# Side-chain replacements in a minibinder against a nucleoside-diphosphate-sugar epimerase

The target was a nucleoside-diphosphate-sugar epimerase from Lactobacillaceae.

Target sequence: MTTLIIGAHGHVGQHIVKQLAATGETVYAGIRSATQADSITALGGQPRIVDLLGTADAMVPAMAGVDTVVFSAGSGGSTGDDMTLNIDLDGAIKSMIATEKAGIKRFIIVSAMGTDDRTFWDKSGIRPYYVAKYYADQWLRHRTNLDYTIVRPGILTNDAPTGKITLDTANSDIKSISREDVAAAVVAVVKHPLPKQTFELVNGDTAIADAVAAVK

Starting binder sequence: GFRGYFAYLDDDDEDPDDERRRQAEELKEYLRNHGDELTDVQLLMSLIFAKSSGDKELQRLAREVNAR

Predicted structure:
């Protein structure tokens, strides 16, 4: 099994590369610049250049030999809304198009909790981010034939991992999740495929592998 | 305005420690000037960031705003 992580230099992405490589699988780490290659290699990933501002066709060579694509890229809070459109929305869609062109069926996207709730978008102070996540999710569901899994973590923290989550986010008093636990959930989906499924997650009381195995 | 960008710090543009310190200072300034204007979602995001940040002044300020 061979996985390409798009957005591998991001905080969640680095955890995915490290954790998946630790299982002994081949991990290609999609990075923006060759200057990021040493940090990726140190995590156990094999770097591949992926330019999310380029064309979908230009991304296809980076997918050679890949069985699963994970999209974990984002423009970040220090950039403008134009970069949210170009990376979080259009970059995600181009990655889906390239994945199909490469003949790959499995696609996992790190989206966000609350993406189906427009009132939550309005209150968040980062509405363009949720617009981008929502329409990327909708494209994946309705405009591709990919065996997708949409993973929607709650508010991200850099807290130490607990290894435990809940998918019943509506009834949870906890609305956050560590980046390392998000990565563990993504790794669990890579190992236990969940075609055509969407789930939200926050830190909670269920071991991650058990929670993922129970998604219907 | 309130950006809430700590909710998606998964980019690779700069030194993460510098970005995190800048975000903490920006949030403190926003809470001082606009704390009464936060929605419940923005307050939740602020409390979560403050707790995980280790910045004690930010934690105190977020709790004070939350108590209003």
């Amino acid at each position: 099994m061979t996985t390409l992580i798009i957005g591998a230099h991001g905080h969640v992405g680095q955890h995915i590369v490290k954790q998946l490589a630790a299982t002994g699988e081949t991990v290609y780490a999609g990075i923006r610049s060759a200057t990021q290659a040493d940090s990726i290699t140190a995590l156990g990933g094999q770097p591949r250049i992926v330019d999310l501002l380029g064309t979908a066709d230009a991304m296809v060579p980076a997918m050679a030999g890949v069985d699963t694509v994970v999209f974990s890229a984002g423009s970040g809070g220090s950039t403008g809304d134009d970069m949210t459109l170009n990376i979080d929305l259009d970059g995600a869609i181009k990655s889906m198009i390239a994945t199909e062109k490469a003949g790959i069926k499995r696609f996992i996207i790190v989206s966000a909790m609350g993406t189906d709730d427009r009132t939550f978008w309005d209150k968040s102070g980062i509405r363009p981010y949720y617009v981008a996540k929502y329409y990327a999710d909708q494209w994946l569901r309705h405009r591709t034939n990919l065996d997708y899994t949409i993973v929607r973590p709650g508010i991200l923290t850099n807290d130490a991992p607990t290894g435990k989550i809940t998918l019943d986010t509506a009834n949870s008093d906890i609305k956050s999740i560590s980046r390392e636990d998000v990565a563990a959930a993504v790794v669990a989906v890579v190992k236990h495929p969940l075609p055509k499924q969407t789930f939200e997650l926050v830190n909670g009381d269920t071991a991650i592998a058990d929670a993922v195995a129970a998604v219907k | 305005g309130f950006r809430g960008y700590f909710a998606y710090l998964d980019d690779d543009d700069e030194d993460p420690d510098d970005e995190r310190r800048r975000q903490a200072e920006e949030l403190k300034e926003y809470l001082r000037n606009h704390g009464d204007e936060l929605t419940d979602v923005q307050l939740l995001m602020s409390l979560i960031f403050a707790k995980s940040s280790g910045d004690k002044e930010l934690q105190r300020l977020a709790r004070e705003v939350n108590a209003r």

All structures and binding changes were predicted by a computational model, not measured.

## Glycine in place of Val41

With glycine in place of Val41, the design ranked lower than the starting binder, which remained the reference. Valine, in the binder's second helix, had rested against target Phe120, Lys123 and Ser124. The variant could not be placed reliably, but glycine probably sacrificed both packing and helix stability.

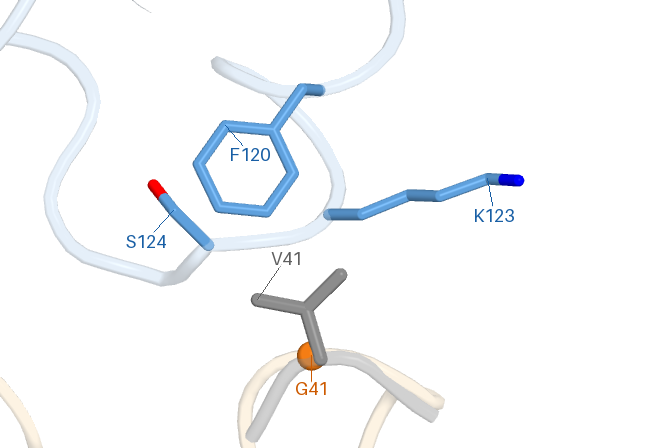
Glycine in place of Val41 near target Phe120, Lys123 and Ser124, with the old side chain gray, the new residue orange and target residues blue. In every panel, a dashed line is a polar contact in that particular model; only those that persist from model to model count as bonds in the text.

## Phenylalanine in place of Met45

Phenylalanine in place of Met45 raised predicted affinity, and this design became the reference. The ring kept methionine's contacts with target Ser124 and Ile155 and added Phe120 and Ile126, suggesting that it filled this largely nonpolar patch better.

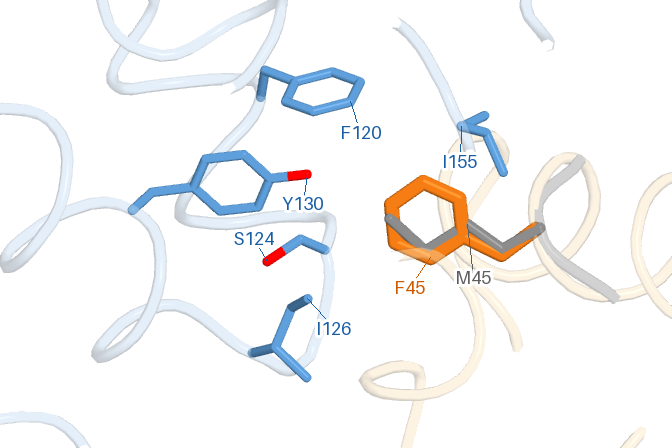
Phenylalanine in place of Met45 among target Phe120, Ser124, Ile126 and Ile155.

## Leucine in place of Tyr8, valine in place of Phe45

Leucine in place of Tyr8 with valine in place of Phe45 ranked far lower. In the binder's loop, Tyr8 had touched target Ala112, Tyr129 and Ile155 and hydrogen-bonded to Tyr130. No dependable pose emerged; losing both rings may have removed too much packing.

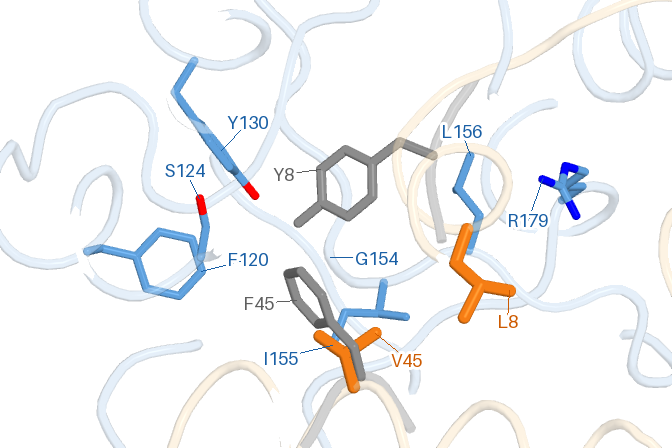
Leucine in place of Tyr8 and valine in place of Phe45 near target Phe120, Tyr130 and Ile155.

## Phenylalanine in place of Tyr8, leucine in place of Phe45

Predicted binding was far weaker with phenylalanine in place of Tyr8 and leucine in place of Phe45. Though chemically conservative, the pair removed a hydrogen-bonding hydroxyl from the loop and a flat ring from the helix. The pose was uncertain, and neither replacement could be blamed alone.

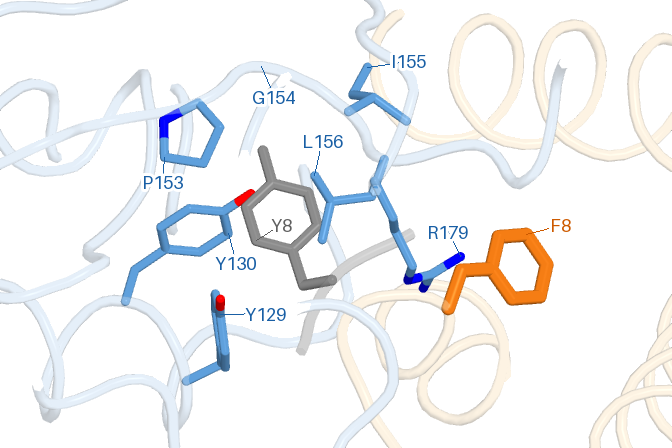
Phenylalanine in place of Tyr8, laid onto the earlier pose, near target Tyr129, Tyr130 and Ile155.

## Serine in place of Asp12

With serine in place of Asp12, the design was predicted to bind more tightly and became the reference. Aspartate had leaned on target His9, whereas serine only grazed His9 and His11. The benefit may have come from loop rearrangement: some contacts disappeared, but the backbones of binder Phe6 and Ala7 gained hydrogen bonds to target Leu156 and Tyr129, respectively.

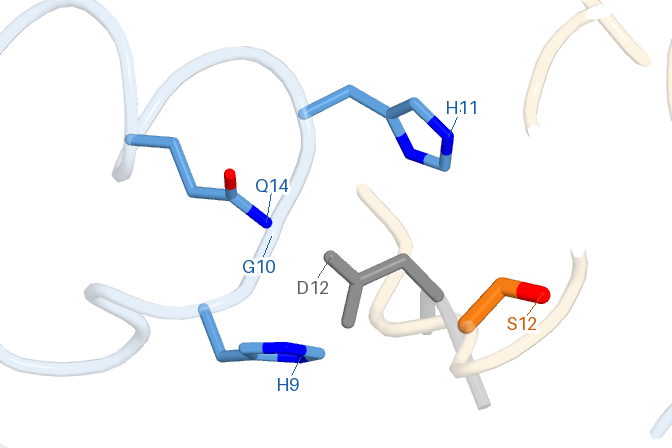
Serine in place of Asp12 beside target His9 and His11.

## Tryptophan in place of Phe2, leucine in place of Val41

Predicted affinity fell sharply with tryptophan in place of Phe2 and leucine in place of Val41. Binder Phe2 had only skimmed the target, while Val41 sat against target Phe120, Lys123 and Ser124. Either larger side chain might have caused crowding, but there was no trustworthy pose to check.

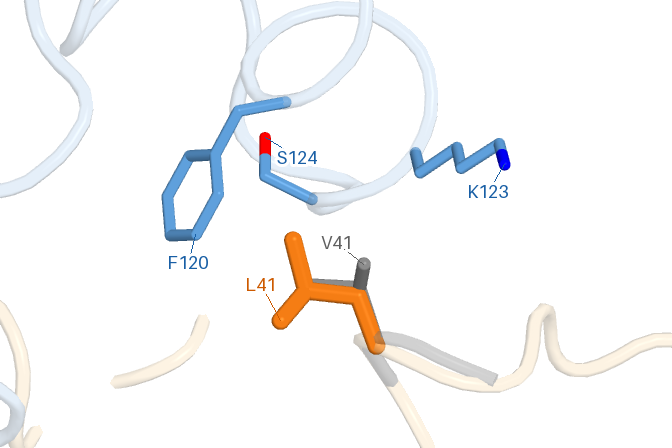
Leucine in place of Val41 near target Phe120, Lys123 and Ser124.

## Glutamine in place of Asp11

Glutamine in place of Asp11 was computed to be unfavorable. This loop aspartate had formed a salt bridge with target Arg32 and hydrogen bonds with His9 and Gln36. Neutral glutamine lay against target Ala73, Gly74 and Ser75 instead, apparently a poor exchange for the charge pair.

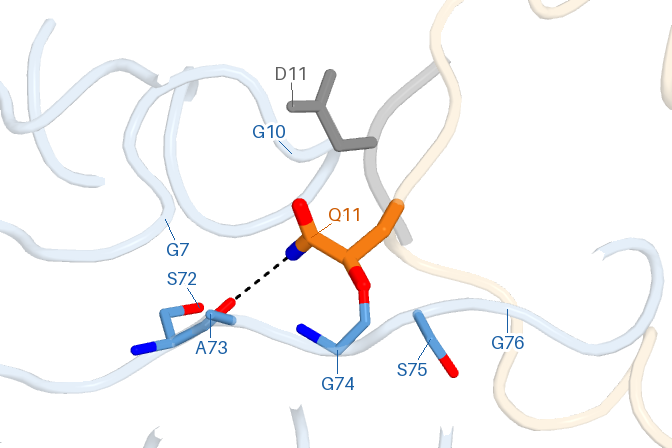
Glutamine in place of Asp11 beside target Ala73, Gly74 and Ser75.

## Glutamate in place of Asp40, proline in place of Leu44

The design with glutamate in place of Asp40 and proline in place of Leu44 ranked far lower. Glutamate preserved the salt bridge to target Lys123, but proline lost leucine's packing against Ile155 and Lys175. Lacking a backbone amide hydrogen, proline tends to disrupt helices, making it the likelier cause, though it was not tested alone.

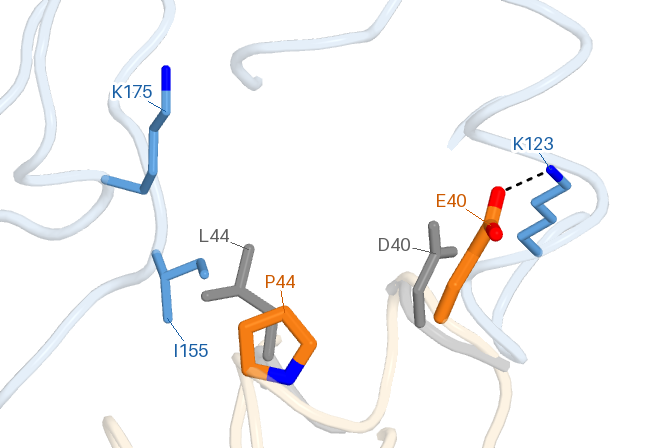
Glutamate in place of Asp40 and proline in place of Leu44 near target Lys123, Ile155 and Lys175.

## Methionine in place of Arg20, glutamine in place of Leu44

Predicted binding was stronger with methionine in place of Arg20 and glutamine in place of Leu44, and both entered the reference. In the first helix, methionine reached target Asn158, where arginine had made no lasting contact. Glutamine retained the packing against target Ile155 and Lys175. Either replacement could have supplied the gain.

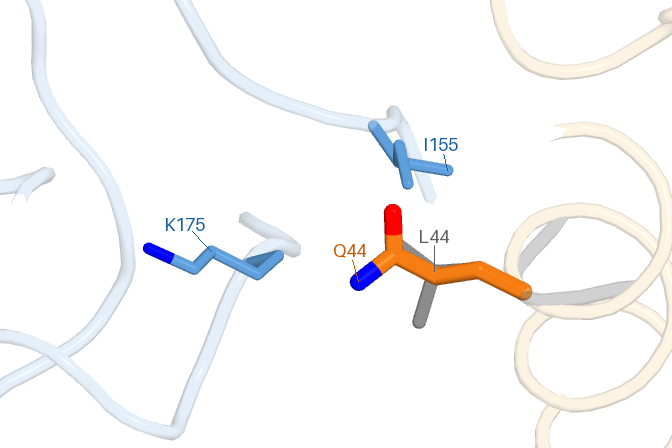
Glutamine in place of Leu44 beside target Ile155 and Lys175.

## Aspartate in place of Leu9

Aspartate in place of Leu9 left predicted affinity about the same and was not kept. Leucine had touched target Val12, Ser72, Ala73 and Val110. Aspartate formed a salt bridge with target Arg179 and hydrogen bonds to the His11 and Val12 backbone, while binder Asp10 lost its bond to that backbone. Gains and losses plausibly cancelled.

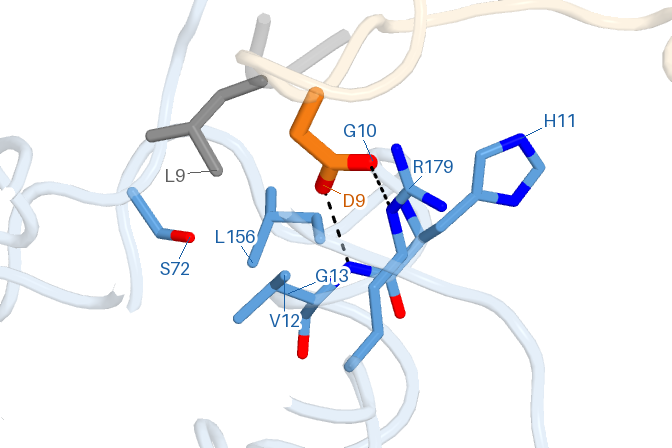
Aspartate in place of Leu9 near target His11, Val12 and Arg179.

## Serine in place of Thr39

Serine in place of Thr39 ranked about level, leaving the reference unchanged. Sitting just before the second helix, both residues touched target Lys123 and hydrogen-bonded to its backbone, so threonine's extra methyl group seemed dispensable.

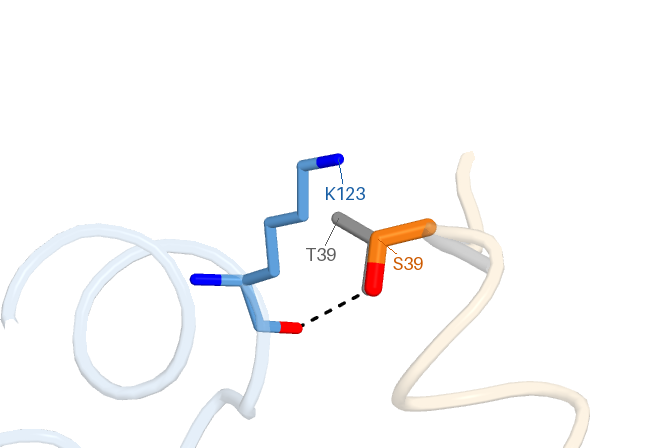
Serine in place of Thr39 beside target Lys123.

## Tyrosine in place of Asp11, asparagine in place of Glu19

With tyrosine in place of Asp11 and asparagine in place of Glu19, the design was predicted to bind more weakly. Tyrosine lay against target Arg32 and Leu52 but could not form the salt bridge, and the shorter asparagine lost glutamate's hydrogen bond to target His11. New packing apparently did not repay these polar losses.

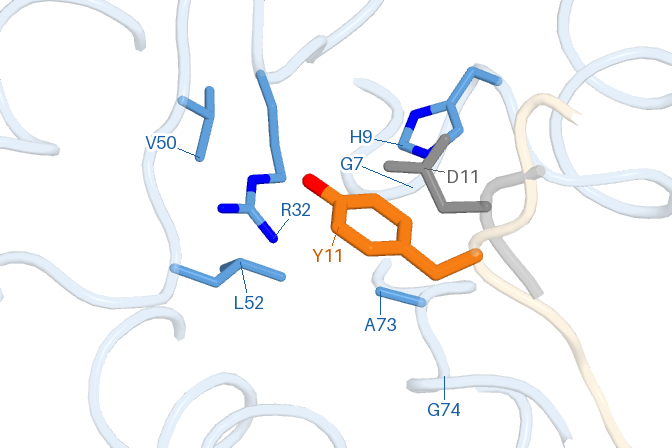
Tyrosine in place of Asp11 near target Arg32, Leu52 and Gly74.

## Methionine in place of Tyr8, glycine in place of Asp10

Predicted affinity rose with methionine in place of Tyr8 and glycine in place of Asp10, giving a new reference. Methionine kept the contacts tyrosine by then made with target Gly76, Gly77, Ile126 and Tyr129, and its backbone bonded to Arg179. Glycine formed a backbone hydrogen bond with target His11. Added flexibility may have helped the loop settle, as binder Leu9 also gained contacts, but the replacements were not tested separately.

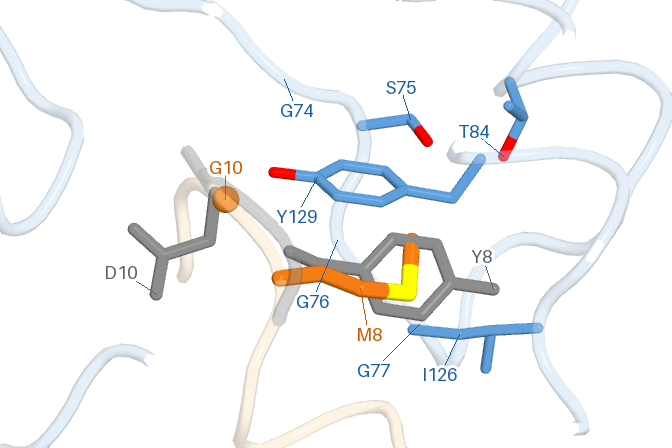
Methionine in place of Tyr8 and glycine in place of Asp10 with target Gly76, Gly77, Ile126 and Tyr129.

## Phenylalanine in place of Leu9 and Asp13

Phenylalanine in place of both Leu9 and Asp13 was computed to be highly unfavorable. The pose shifted, and binder residue 9 left target Val12, Val110 and Leu156 for Ile126, Tyr129 and Ile155, perhaps because the ring fitted leucine's site poorly. Binder residue 13 still touched target Arg32 but lost its salt bridge.

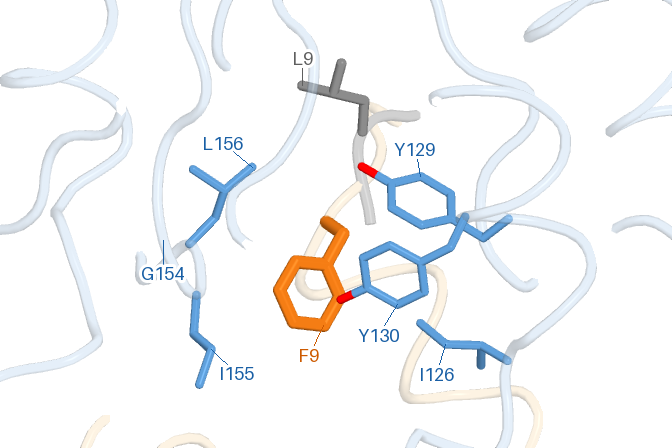
Phenylalanine in place of Leu9 near target Ile126, Tyr129 and Ile155, with the old binder laid onto the new pose.

## Leucine in place of Phe2

Leucine in place of Phe2 ranked lower. Both side chains merely brushed the target, so their own contacts did not explain the result. The effect may have been indirect, since binder Phe6 and Leu9 lost backbone hydrogen bonds to target Arg179 and Tyr129.

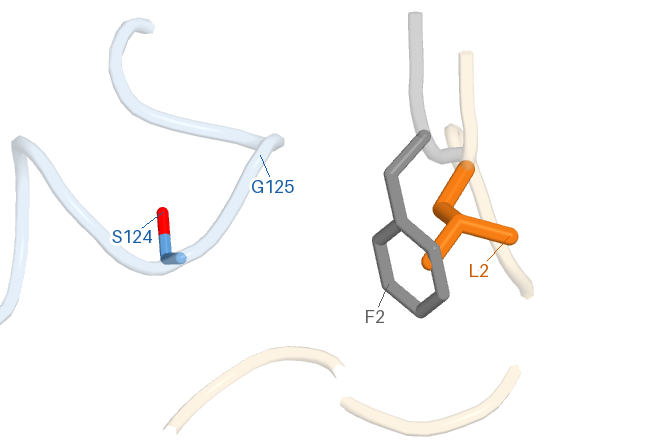
Leucine in place of Phe2 near target Ser124 and Gly125.

## Glutamine in place of Met8, serine in place of Gln42

Glutamine in place of Met8 and serine in place of Gln42 weakened predicted binding. The more polar glutamine gave up methionine's contacts with target Gly76, Gly77 and Ile126. In the second helix, serine lost the hydrogen bond to the backbone of target Lys123, probably for lack of reach. Both losses may have mattered.

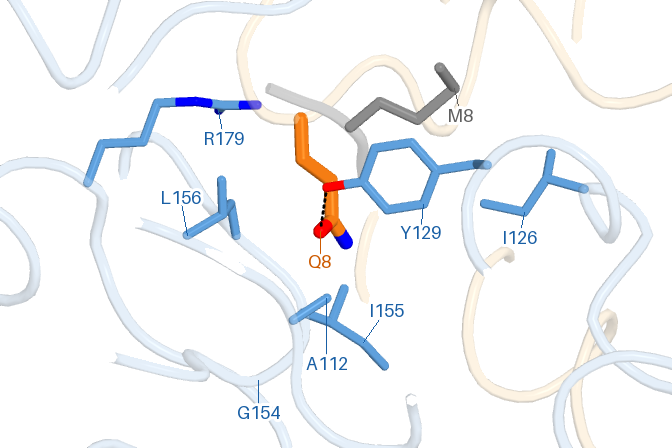
Glutamine in place of Met8 near target Ile126, Tyr129 and Leu156.

## Glutamate in place of Gly10

Predicted affinity fell steeply with glutamate in place of Gly10. The binder shifted, glycine's backbone bond to target His11 disappeared, and the carboxylate ended up near target Asp88. Charge repulsion and an altered loop shape probably outweighed new hydrogen bonds to target Ser75 and Gly76.

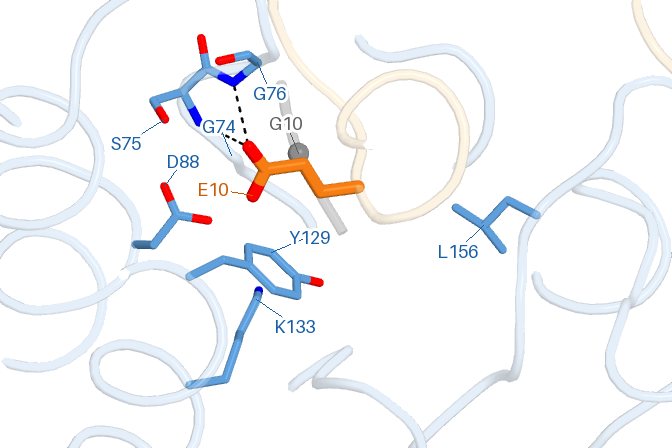
Glutamate in place of Gly10 near target Ser75, Gly76 and Asp88, with the old binder laid onto the new pose.

## Arginine in place of Ala7

Arginine in place of Ala7 was computed to be unfavorable. Both made only glancing contact with target Leu156 and Arg179, offering no clear explanation. The neighboring loop may have been disturbed, as binder Met8 lost contact with target Ile126 and binder Leu9 its bond to target Tyr129.

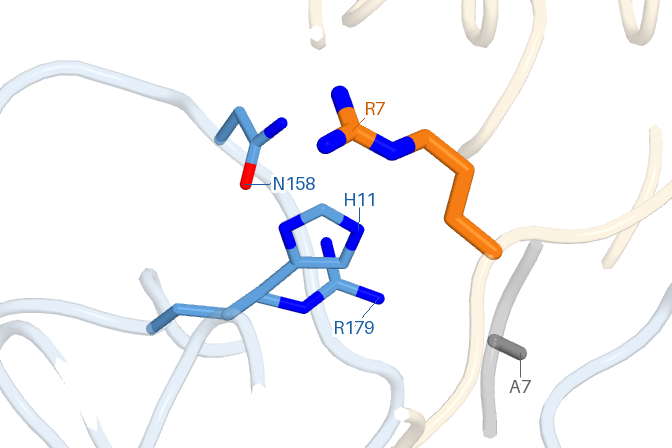
Arginine in place of Ala7 near target His11, Asn158 and Arg179, with the old binder laid onto the new pose.

## The final design

The best design ranked far higher than the start and had a confidently predicted interface. It carried the new residues Met8, Gly10, Ser12, Met20, Gln44 and Phe45.

Final binder sequence: GFRGYFAMLGDSDEDPDDEMRRQAEELKEYLRNHGDELTDVQLQFSLIFAKSSGDKELQRLAREVNAR

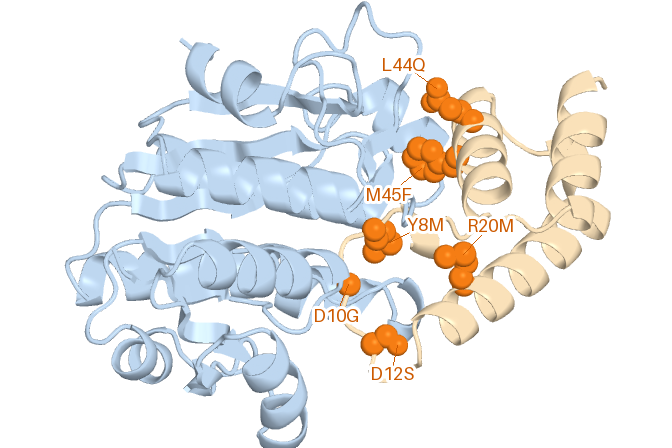
The final complex, with the target pale blue, the binder pale orange and side chains that differ from the start as orange spheres.

## What this target wants from a binder

In the binder's loop, the predictions favored nonaromatic, hydrophobic Met8 and Leu9 alongside Gly10, all making backbone hydrogen bonds, although aspartate was tolerated at position 9 in an earlier loop. They also favored acidic residues at 11 and 13 facing target Arg32, with a small, neutral serine between them.

In the second helix, they favored compact Val41 and aromatic Phe45 against the patch around target Phe120, with Asp40 and Gln42 making polar contacts to target Lys123. Binder position 44 accepted leucine or glutamine, the latter ranking higher when paired with Met20, and position 39 accepted threonine or serine.

The predictions argued against glycine at binder position 41, glutamate at 10, arginine at 7, leucine at 2 and loss of the charge at 11. Paired replacements also cautioned against proline in the second helix, smaller aliphatic residues at 45, and rings at 9 and 13.